Mutating a minibinder against a RelE/ParE family toxin

The target is a RelE/ParE family toxin of a type II toxin-antitoxin system from the DPANN group.

Target sequence: MIDVVVTFDEDFAGQKYDQLKKDVKNNTSKPDKPTYSQLLDKIDQTILLLKKNPTKGNLIPRMYLNKKTFDMYQTNKIFRIELIGYWRLLYTIIGHPDHKEVMVLDFMDHDKYNKIFNYRKR

Starting binder sequence: MSEEEQKRRILIRILLHVIRLAGKKRGDEKFGKEVKKLVKKEVKKGKNPDPAAILIKLALEKAREKFGEEAEKELEKVIKAQQ

Co-folded model of the target and the binder:
């Protein structure tokens, strides 16, 4: 069994993840979105899942990738996996000499996902 | 942008990421930013035609300086796996 390490892109996804943790922690009243804690929990569960099976998500076909997705993520190898409430997590896989790395690129709701990967507009 | 330019940008992005991870493994959260800053200075001075080569060179040199020869060898293996 090859080891799998999960990391975040610190310049984007990592900042979003840190902000989500702050949003859960700093809430002095009921959250505006009752899904902050659920979303964080699901992301953490998904990380454990990907450690066991890094190809559990679906590779986004090349035909849906464009200049916008490249500018945002700086890779053409993007996997997607469902979270909760039609939220999606995007990641890529990086090979290392003795392990595989899953690097989380982004996570977003359904509407934002469709806006980014709008495959028929061009 | 050309496919050649895309491949180059992808390589540099991955290299910066693995360099950052090498620093984090050694407890240095700023290592990646330090190397990136050195690369920017070097590019400004000499108009180096291969930013990936300069990045690799400076990352390995700095890793040896801060973390020792074994860390440099480890990073070199990781970098070679990306090429």

Every structure and binding outcome here is a prediction from a modelled interface, not a measurement.

1. The first mutant carries Q82N, in the binder's fourth helix. In the starting design, our initial baseline, Gln82 hydrogen bonds to the backbone of target Gly95. In this model, Q82N appears to leave the binder far worse at binding, and it is dropped. The mutant cannot be placed on the target with confidence. Asparagine keeps the amide but is one carbon shorter, so it may fail to reach that backbone.

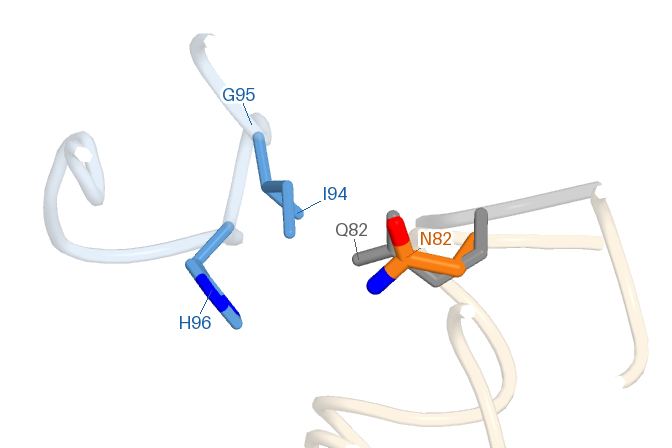
Q82N beside target Ile94, Gly95 and His96, with the old side chain gray, the new one orange and the target's residues blue. Only one of the repeated predictions is pictured each time, with dashes for its possible hydrogen bonds; the text follows the consensus of the predictions, so the two can differ.

2. Consider V78L, also in the fourth helix, where Val78 only grazes target His96 and Pro97. Predicted binding worsens greatly, so valine stays. No reliable arrangement of the complex emerges. Leucine reaches farther than valine and might crowd the target's loop or the binder's own helices, though such light original contacts do little to explain the loss.

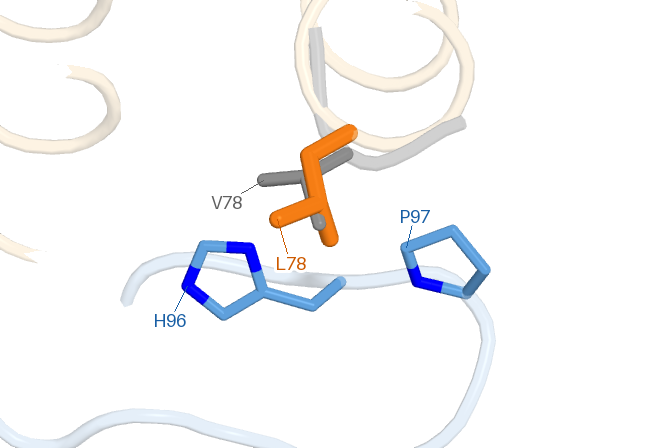
V78L next to target His96 and Pro97.

3. Q6F takes us to the first helix, where Gln6 rests against target Phe70 and hydrogen bonds to target Asn76. Compared with the baseline, Q6F is predicted to reduce affinity sharply, and it is set aside. The new ring still meets Phe70, but the hydrogen bond is gone, and binder Met1 loses its own contact with Phe70. An aromatic pairing apparently does not make up for what is disturbed here.

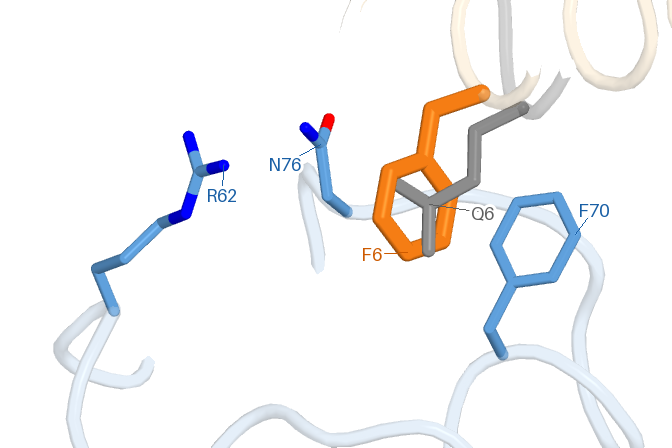
Q6F with target Arg62, Phe70 and Asn76.

4. R13H changes a first-helix arginine that forms a salt bridge with target Asp9, hydrogen bonds to the backbone of target Tyr73 and lies against target Gln74. In this model, the mutation appears to make a better binder, and it enters the baseline. His13 hydrogen bonds to Asp9 and keeps the Gln74 contact, giving up Tyr73. Elsewhere, target Glu10 loses both its salt bridge with binder Arg20 and an unfavorable closeness to binder Glu29. The compact ring may fit better, or the relief of like charges may help.

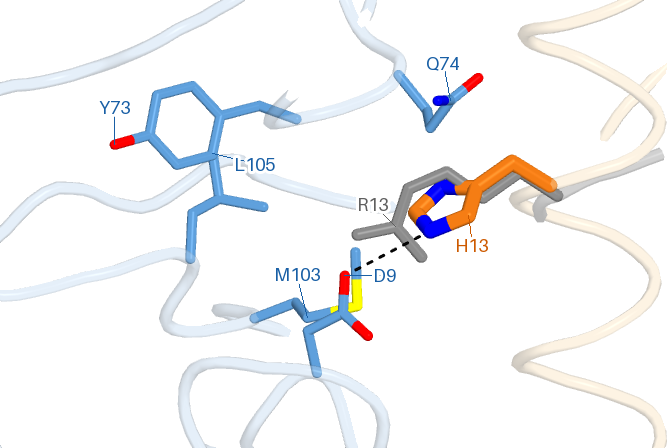
R13H among target Asp9, Tyr73, Gln74, Met103 and Leu105.

5. Consider L11F, at a first-helix leucine with no lasting contact with the target. Modelled binding worsens, and the mutation is not kept. Phe11 does not engage the target either, so the contacts offer no explanation. One possibility is that the larger ring disturbs the binder's own packing.

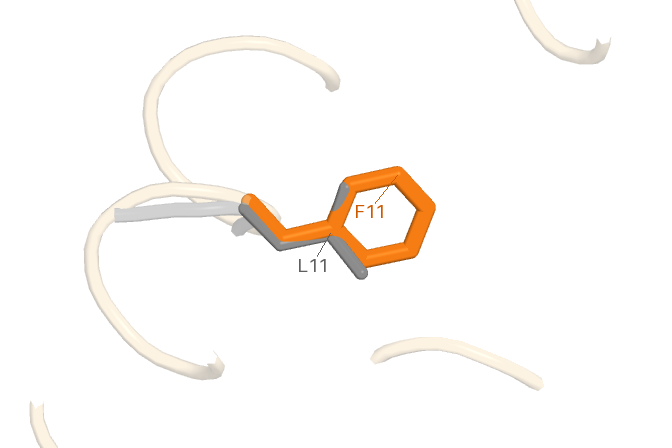
L11F, with no target residue near enough to be drawn.

6. R20H+A22F alters two first-helix residues. Arg20 lies against target Glu10 and forms a salt bridge with target Asp11, while Ala22 has no regular partner on the target. Compared with the baseline, the pair is predicted to reduce affinity greatly and is discarded. The model finds no convincing bound position. A large ring in place of alanine could strain the fold, but its effect cannot be separated from that of losing the arginine.

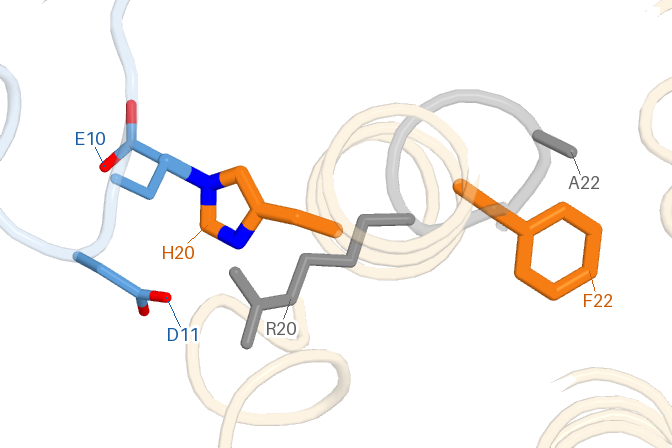
R20H+A22F with target Glu10 and Asp11.

7. Q6F+Q82Y replaces a glutamine near each end of the chain. Gln6 touches target Phe70 and bonds to target Asn76, and Gln82 bonds to the backbone of target Gly95. In this model, the pair appears to leave the binder far worse at binding, and the baseline stands. The complex is too uncertain for new contacts to be read. Q6F was very costly alone and could account for this, so we learn little about Tyr82.

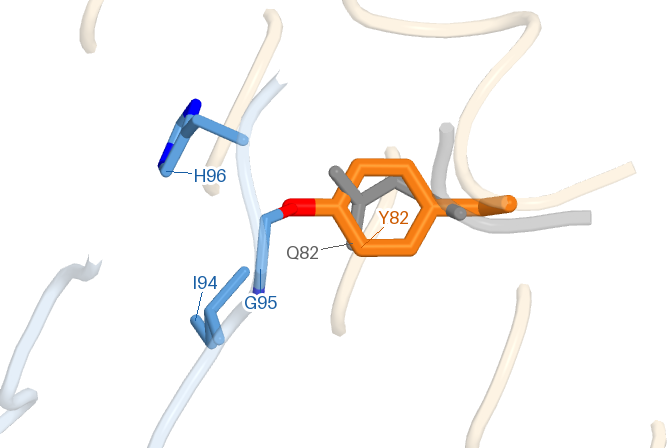
Q82Y near target Ile94, Gly95 and His96, with the mutant laid onto the earlier design's pose.

8. Consider V18I, which adds a carbon to a first-helix valine that just brushes target His96. Predicted binding stays about the same, and the baseline keeps valine. Ile18 does settle against His96, but the closer contact seems to add too little to matter.

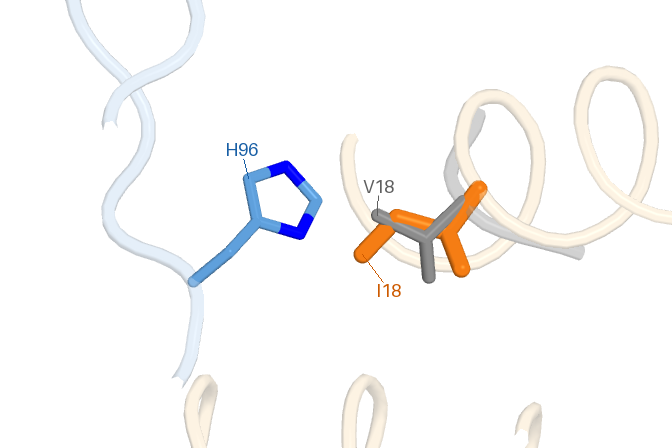
V18I beside target His96.

9. K24H replaces a lysine late in the first helix that forms a salt bridge with target Glu10. Compared with the baseline, it is predicted to reduce affinity, so lysine remains. His24 hardly reaches Glu10, and although binder Arg20 regains a salt bridge to that glutamate, this does not compensate. Histidine is shorter and mostly uncharged, which probably makes it a poorer partner for the carboxylate.

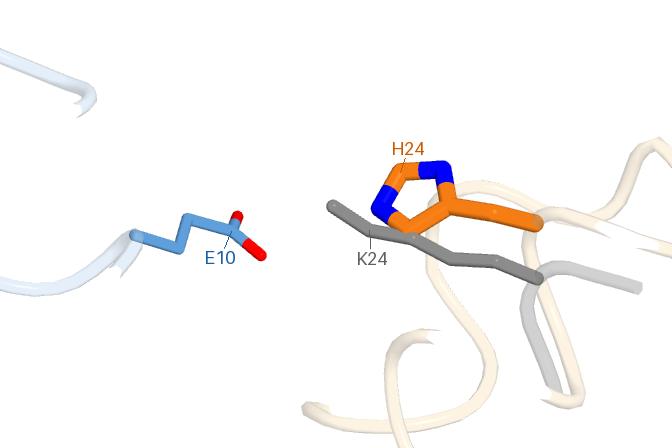
K24H beside target Glu10.

10. R20Q removes the charge from the first-helix arginine that leans on target Glu10 and pairs with target Asp11. In this model, it appears to leave the binder no better or worse at binding, and it is not adopted. Gln20 keeps the contact with Glu10 and loses the salt bridge. This suggests that the pairing with Asp11 contributes little, as is common for charges that water can solvate instead.

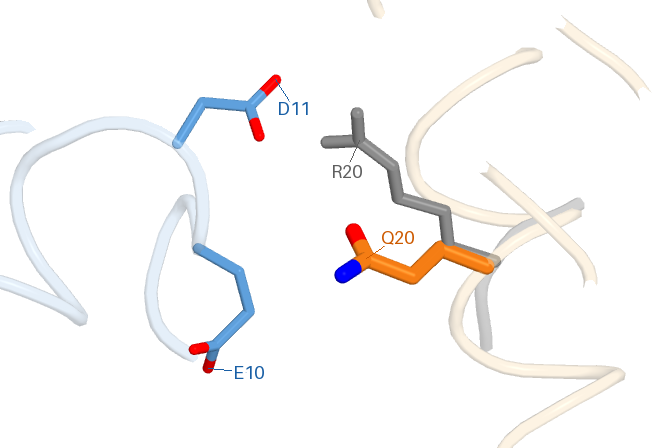
R20Q with target Glu10 and Asp11.

11. Consider R20H+A81F. Arg20 contacts target Glu10 and Asp11, while Ala81, in the fourth helix, sits against target Pro97. Predicted binding improves, and both mutations join R13H in the baseline. His20 retains only the Glu10 contact, whereas Phe81 spreads across target Gly95, His96 and Pro97. Broader coverage of this loop is a plausible source of the gain, since aromatic rings pack well on proline and exposed backbone, but neither mutation is tested alone. The result also points to A22F as the likelier problem in mutant 6.

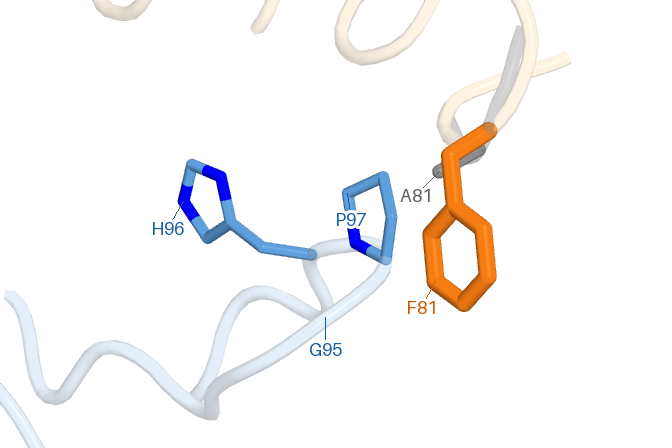
A81F against target Gly95, His96 and Pro97.

12. I10T puts a small polar residue in the first helix, where Ile10 nestles against target Phe70 and Thr75. Compared with the baseline, it is predicted to enhance affinity, and it is carried forward. Thr10 gives up Phe70, keeps Thr75 and adds a hydrogen bond to the backbone of target Gln74. Binder Ile14 also comes to rest on target Ile94. Threonine is branched like isoleucine, but its hydroxyl can satisfy a backbone group, and its smaller size may let the helix sit closer.

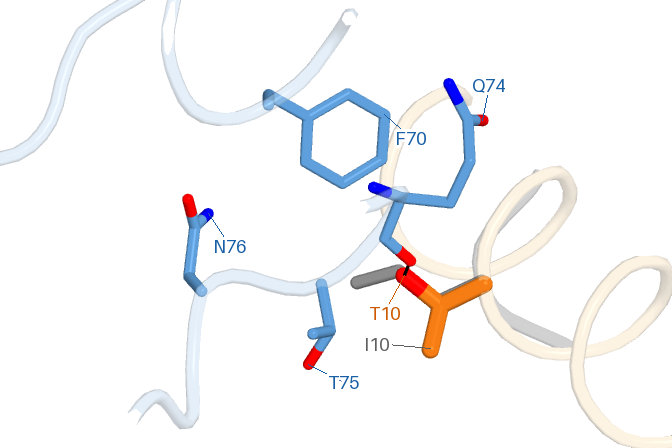
I10T among target Phe70, Gln74, Thr75 and Asn76.

13. H20E introduces an acid where His20, in the first helix, lies against target Glu10. In this model, binding appears essentially unchanged, and histidine stays. Glu20 maintains the contact, even though this brings two negative charges together. Perhaps water and the nearby binder Lys24 soften the repulsion. Together with R20Q, this suggests that charge matters little at position 20.

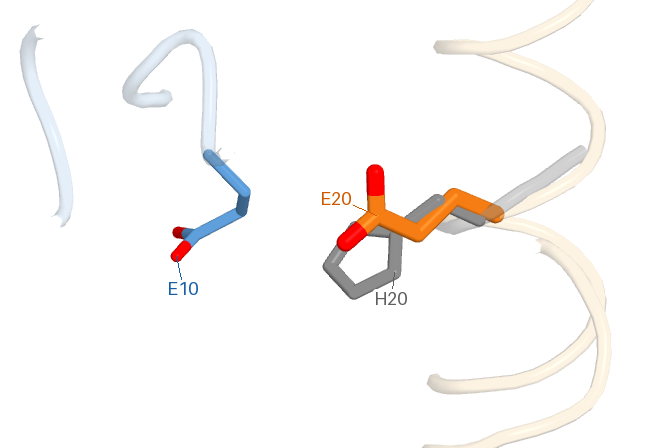
H20E beside target Glu10.

14. Consider I14M+H20F, both in the first helix, where Ile14 touches target Ile94 and His20 touches target Glu10. Computed binding worsens, and neither is kept. Met14 reaches target Thr75 and Met103 as well as Ile94, and Phe20 still meets Glu10, so wider contact is no guarantee of improvement. Ordering a flexible methionine may be costly, or a nonpolar ring may be a poor neighbor for a carboxylate. This mutant cannot tell us which.

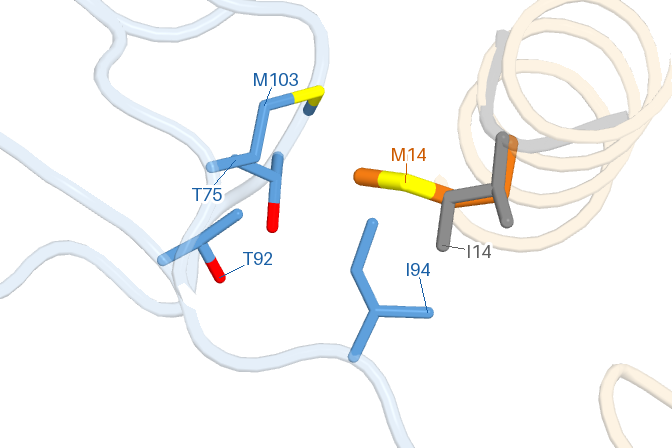
I14M among target Thr75, Thr92, Ile94 and Met103.

15. Q6T shortens the first-helix glutamine that contacts target Phe70 and hydrogen bonds to target Asn76. Compared with the baseline, it is predicted to roughly preserve affinity, and Gln6 is retained. Thr6 touches Phe70 without bonding to Asn76. That bond therefore looks dispensable, at least in this baseline, and the earlier cost of Q6F more likely reflects the ring's bulk or the lost contact of binder Met1.

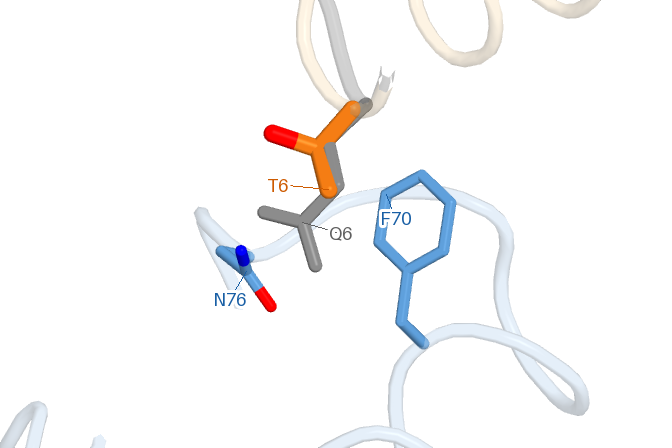
Q6T with target Phe70 and Asn76.

16. F81Y adds a hydroxyl to the fourth-helix ring that covers target Gly95, His96 and Pro97. In this model, it appears to leave the binder about equally good at binding, so phenylalanine stays. Tyr81 covers the same residues and gains no hydrogen bond. The shared ring presumably does the work in both.

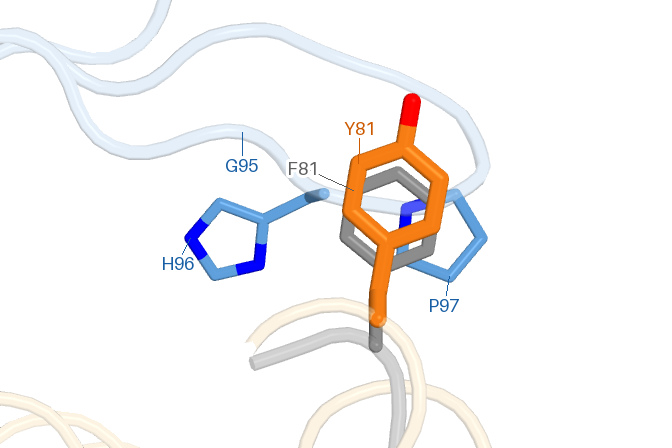
F81Y against target Gly95, His96 and Pro97.

17. Consider H13K+H17R, in the middle of the first helix. His13 hydrogen bonds to target Asp9 and touches target Gln74, while His17 hydrogen bonds to target Thr7 and Glu101 and rests on target Met103. Predicted binding becomes far worse, and both histidines stay. Yet Lys13 forms a salt bridge with Asp9 and touches target Tyr73 and Gln74. Arg17 keeps the Thr7 bond and Met103 contact, forms a salt bridge with Glu101 and bonds to the backbone of target Phe8. Binder His20 even gains a hydrogen bond to target Glu10. These contacts do not explain the loss. Confining long, charged side chains and stripping them of water may cost more than the bonds return, though neither mutation can be singled out.

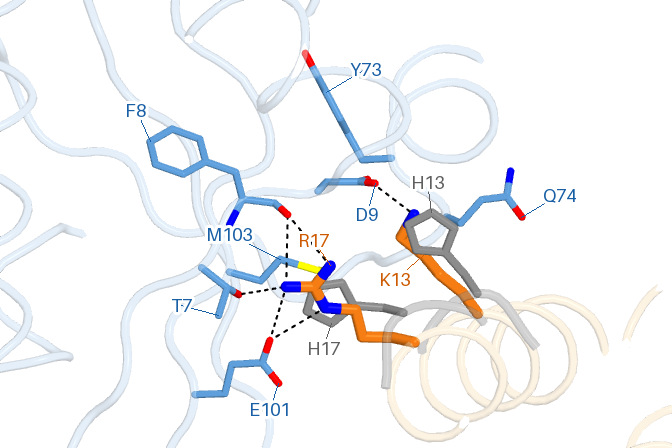
H13K+H17R among target Thr7, Phe8, Asp9, Tyr73, Gln74, Glu101 and Met103.

18. H17P replaces only the first-helix histidine that engages Thr7, Glu101 and Met103 on the target's strands. Compared with the baseline, it is predicted to reduce affinity severely, and it is rejected. No dependable complex is obtained. Proline cannot make histidine's hydrogen bonds and tends to kink a helix, so both lost contacts and a distorted backbone are plausible causes.

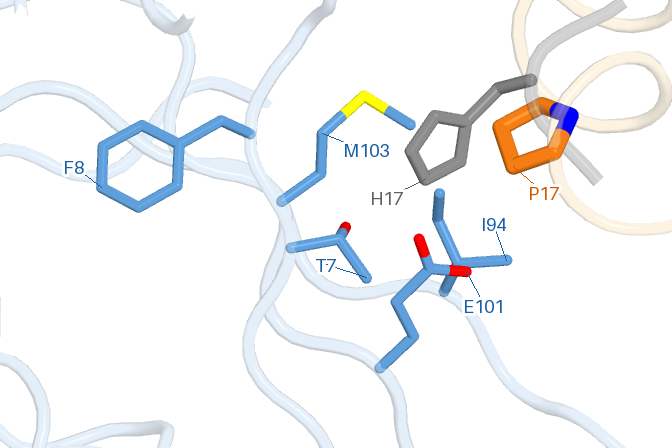
H17P among target Thr7, Phe8, Ile94, Glu101 and Met103.

The best design overall is mutant 12, which carries I10T+R13H+R20H+A81F. It is predicted to bind far better than the starting design, and its interface is modelled with confidence.

Final binder sequence: MSEEEQKRRTLIHILLHVIHLAGKKRGDEKFGKEVKKLVKKEVKKGKNPDPAAILIKLALEKAREKFGEEAEKELEKVIKFQQ

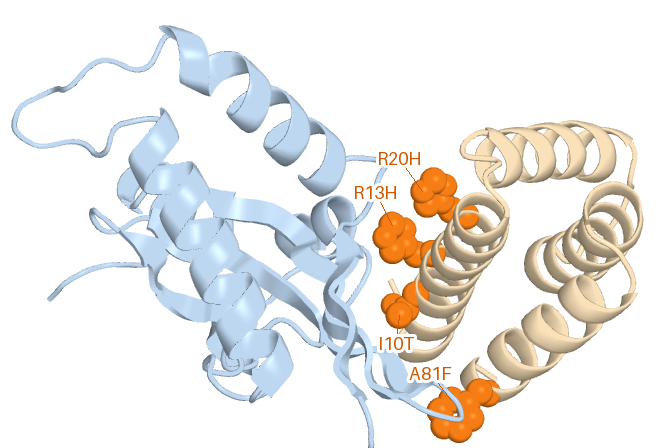
The whole final complex, with the target pale blue, the binder pale orange and the side chains that differ from the start as orange spheres.

What does this target want from a binder? Along the binder's first helix, the predictions favor compact side chains that can hydrogen bond: Thr10 to the backbone of target Gln74, His13 to target Asp9, and His17 to target Thr7 and Glu101. They also favor a long, positive side chain at position 24, where lysine reaches target Glu10. Packing surrounds these bonds, with binder Met1, Gln6 and Arg9 on target Phe70, binder Ile14 on target Ile94, and binder Leu21 on target Thr7.

On the fourth helix, the favored designs have an aromatic ring at position 81, either phenylalanine or tyrosine, over target Gly95 to Pro97, and a glutamine at position 82 that reaches the Gly95 backbone. There is more freedom at binder position 20, which accepts polar residues of differing charge, while position 6 tolerates threonine and position 18 isoleucine.

The predictions argue against phenylalanine at binder positions 6 and 11, proline at 17, histidine at 24, leucine at 78 and asparagine at 82. On the evidence of double mutants only, they also disfavor phenylalanine at 22, methionine at 14 together with phenylalanine at 20, and exchanging both His13 and His17 for long, positively charged side chains.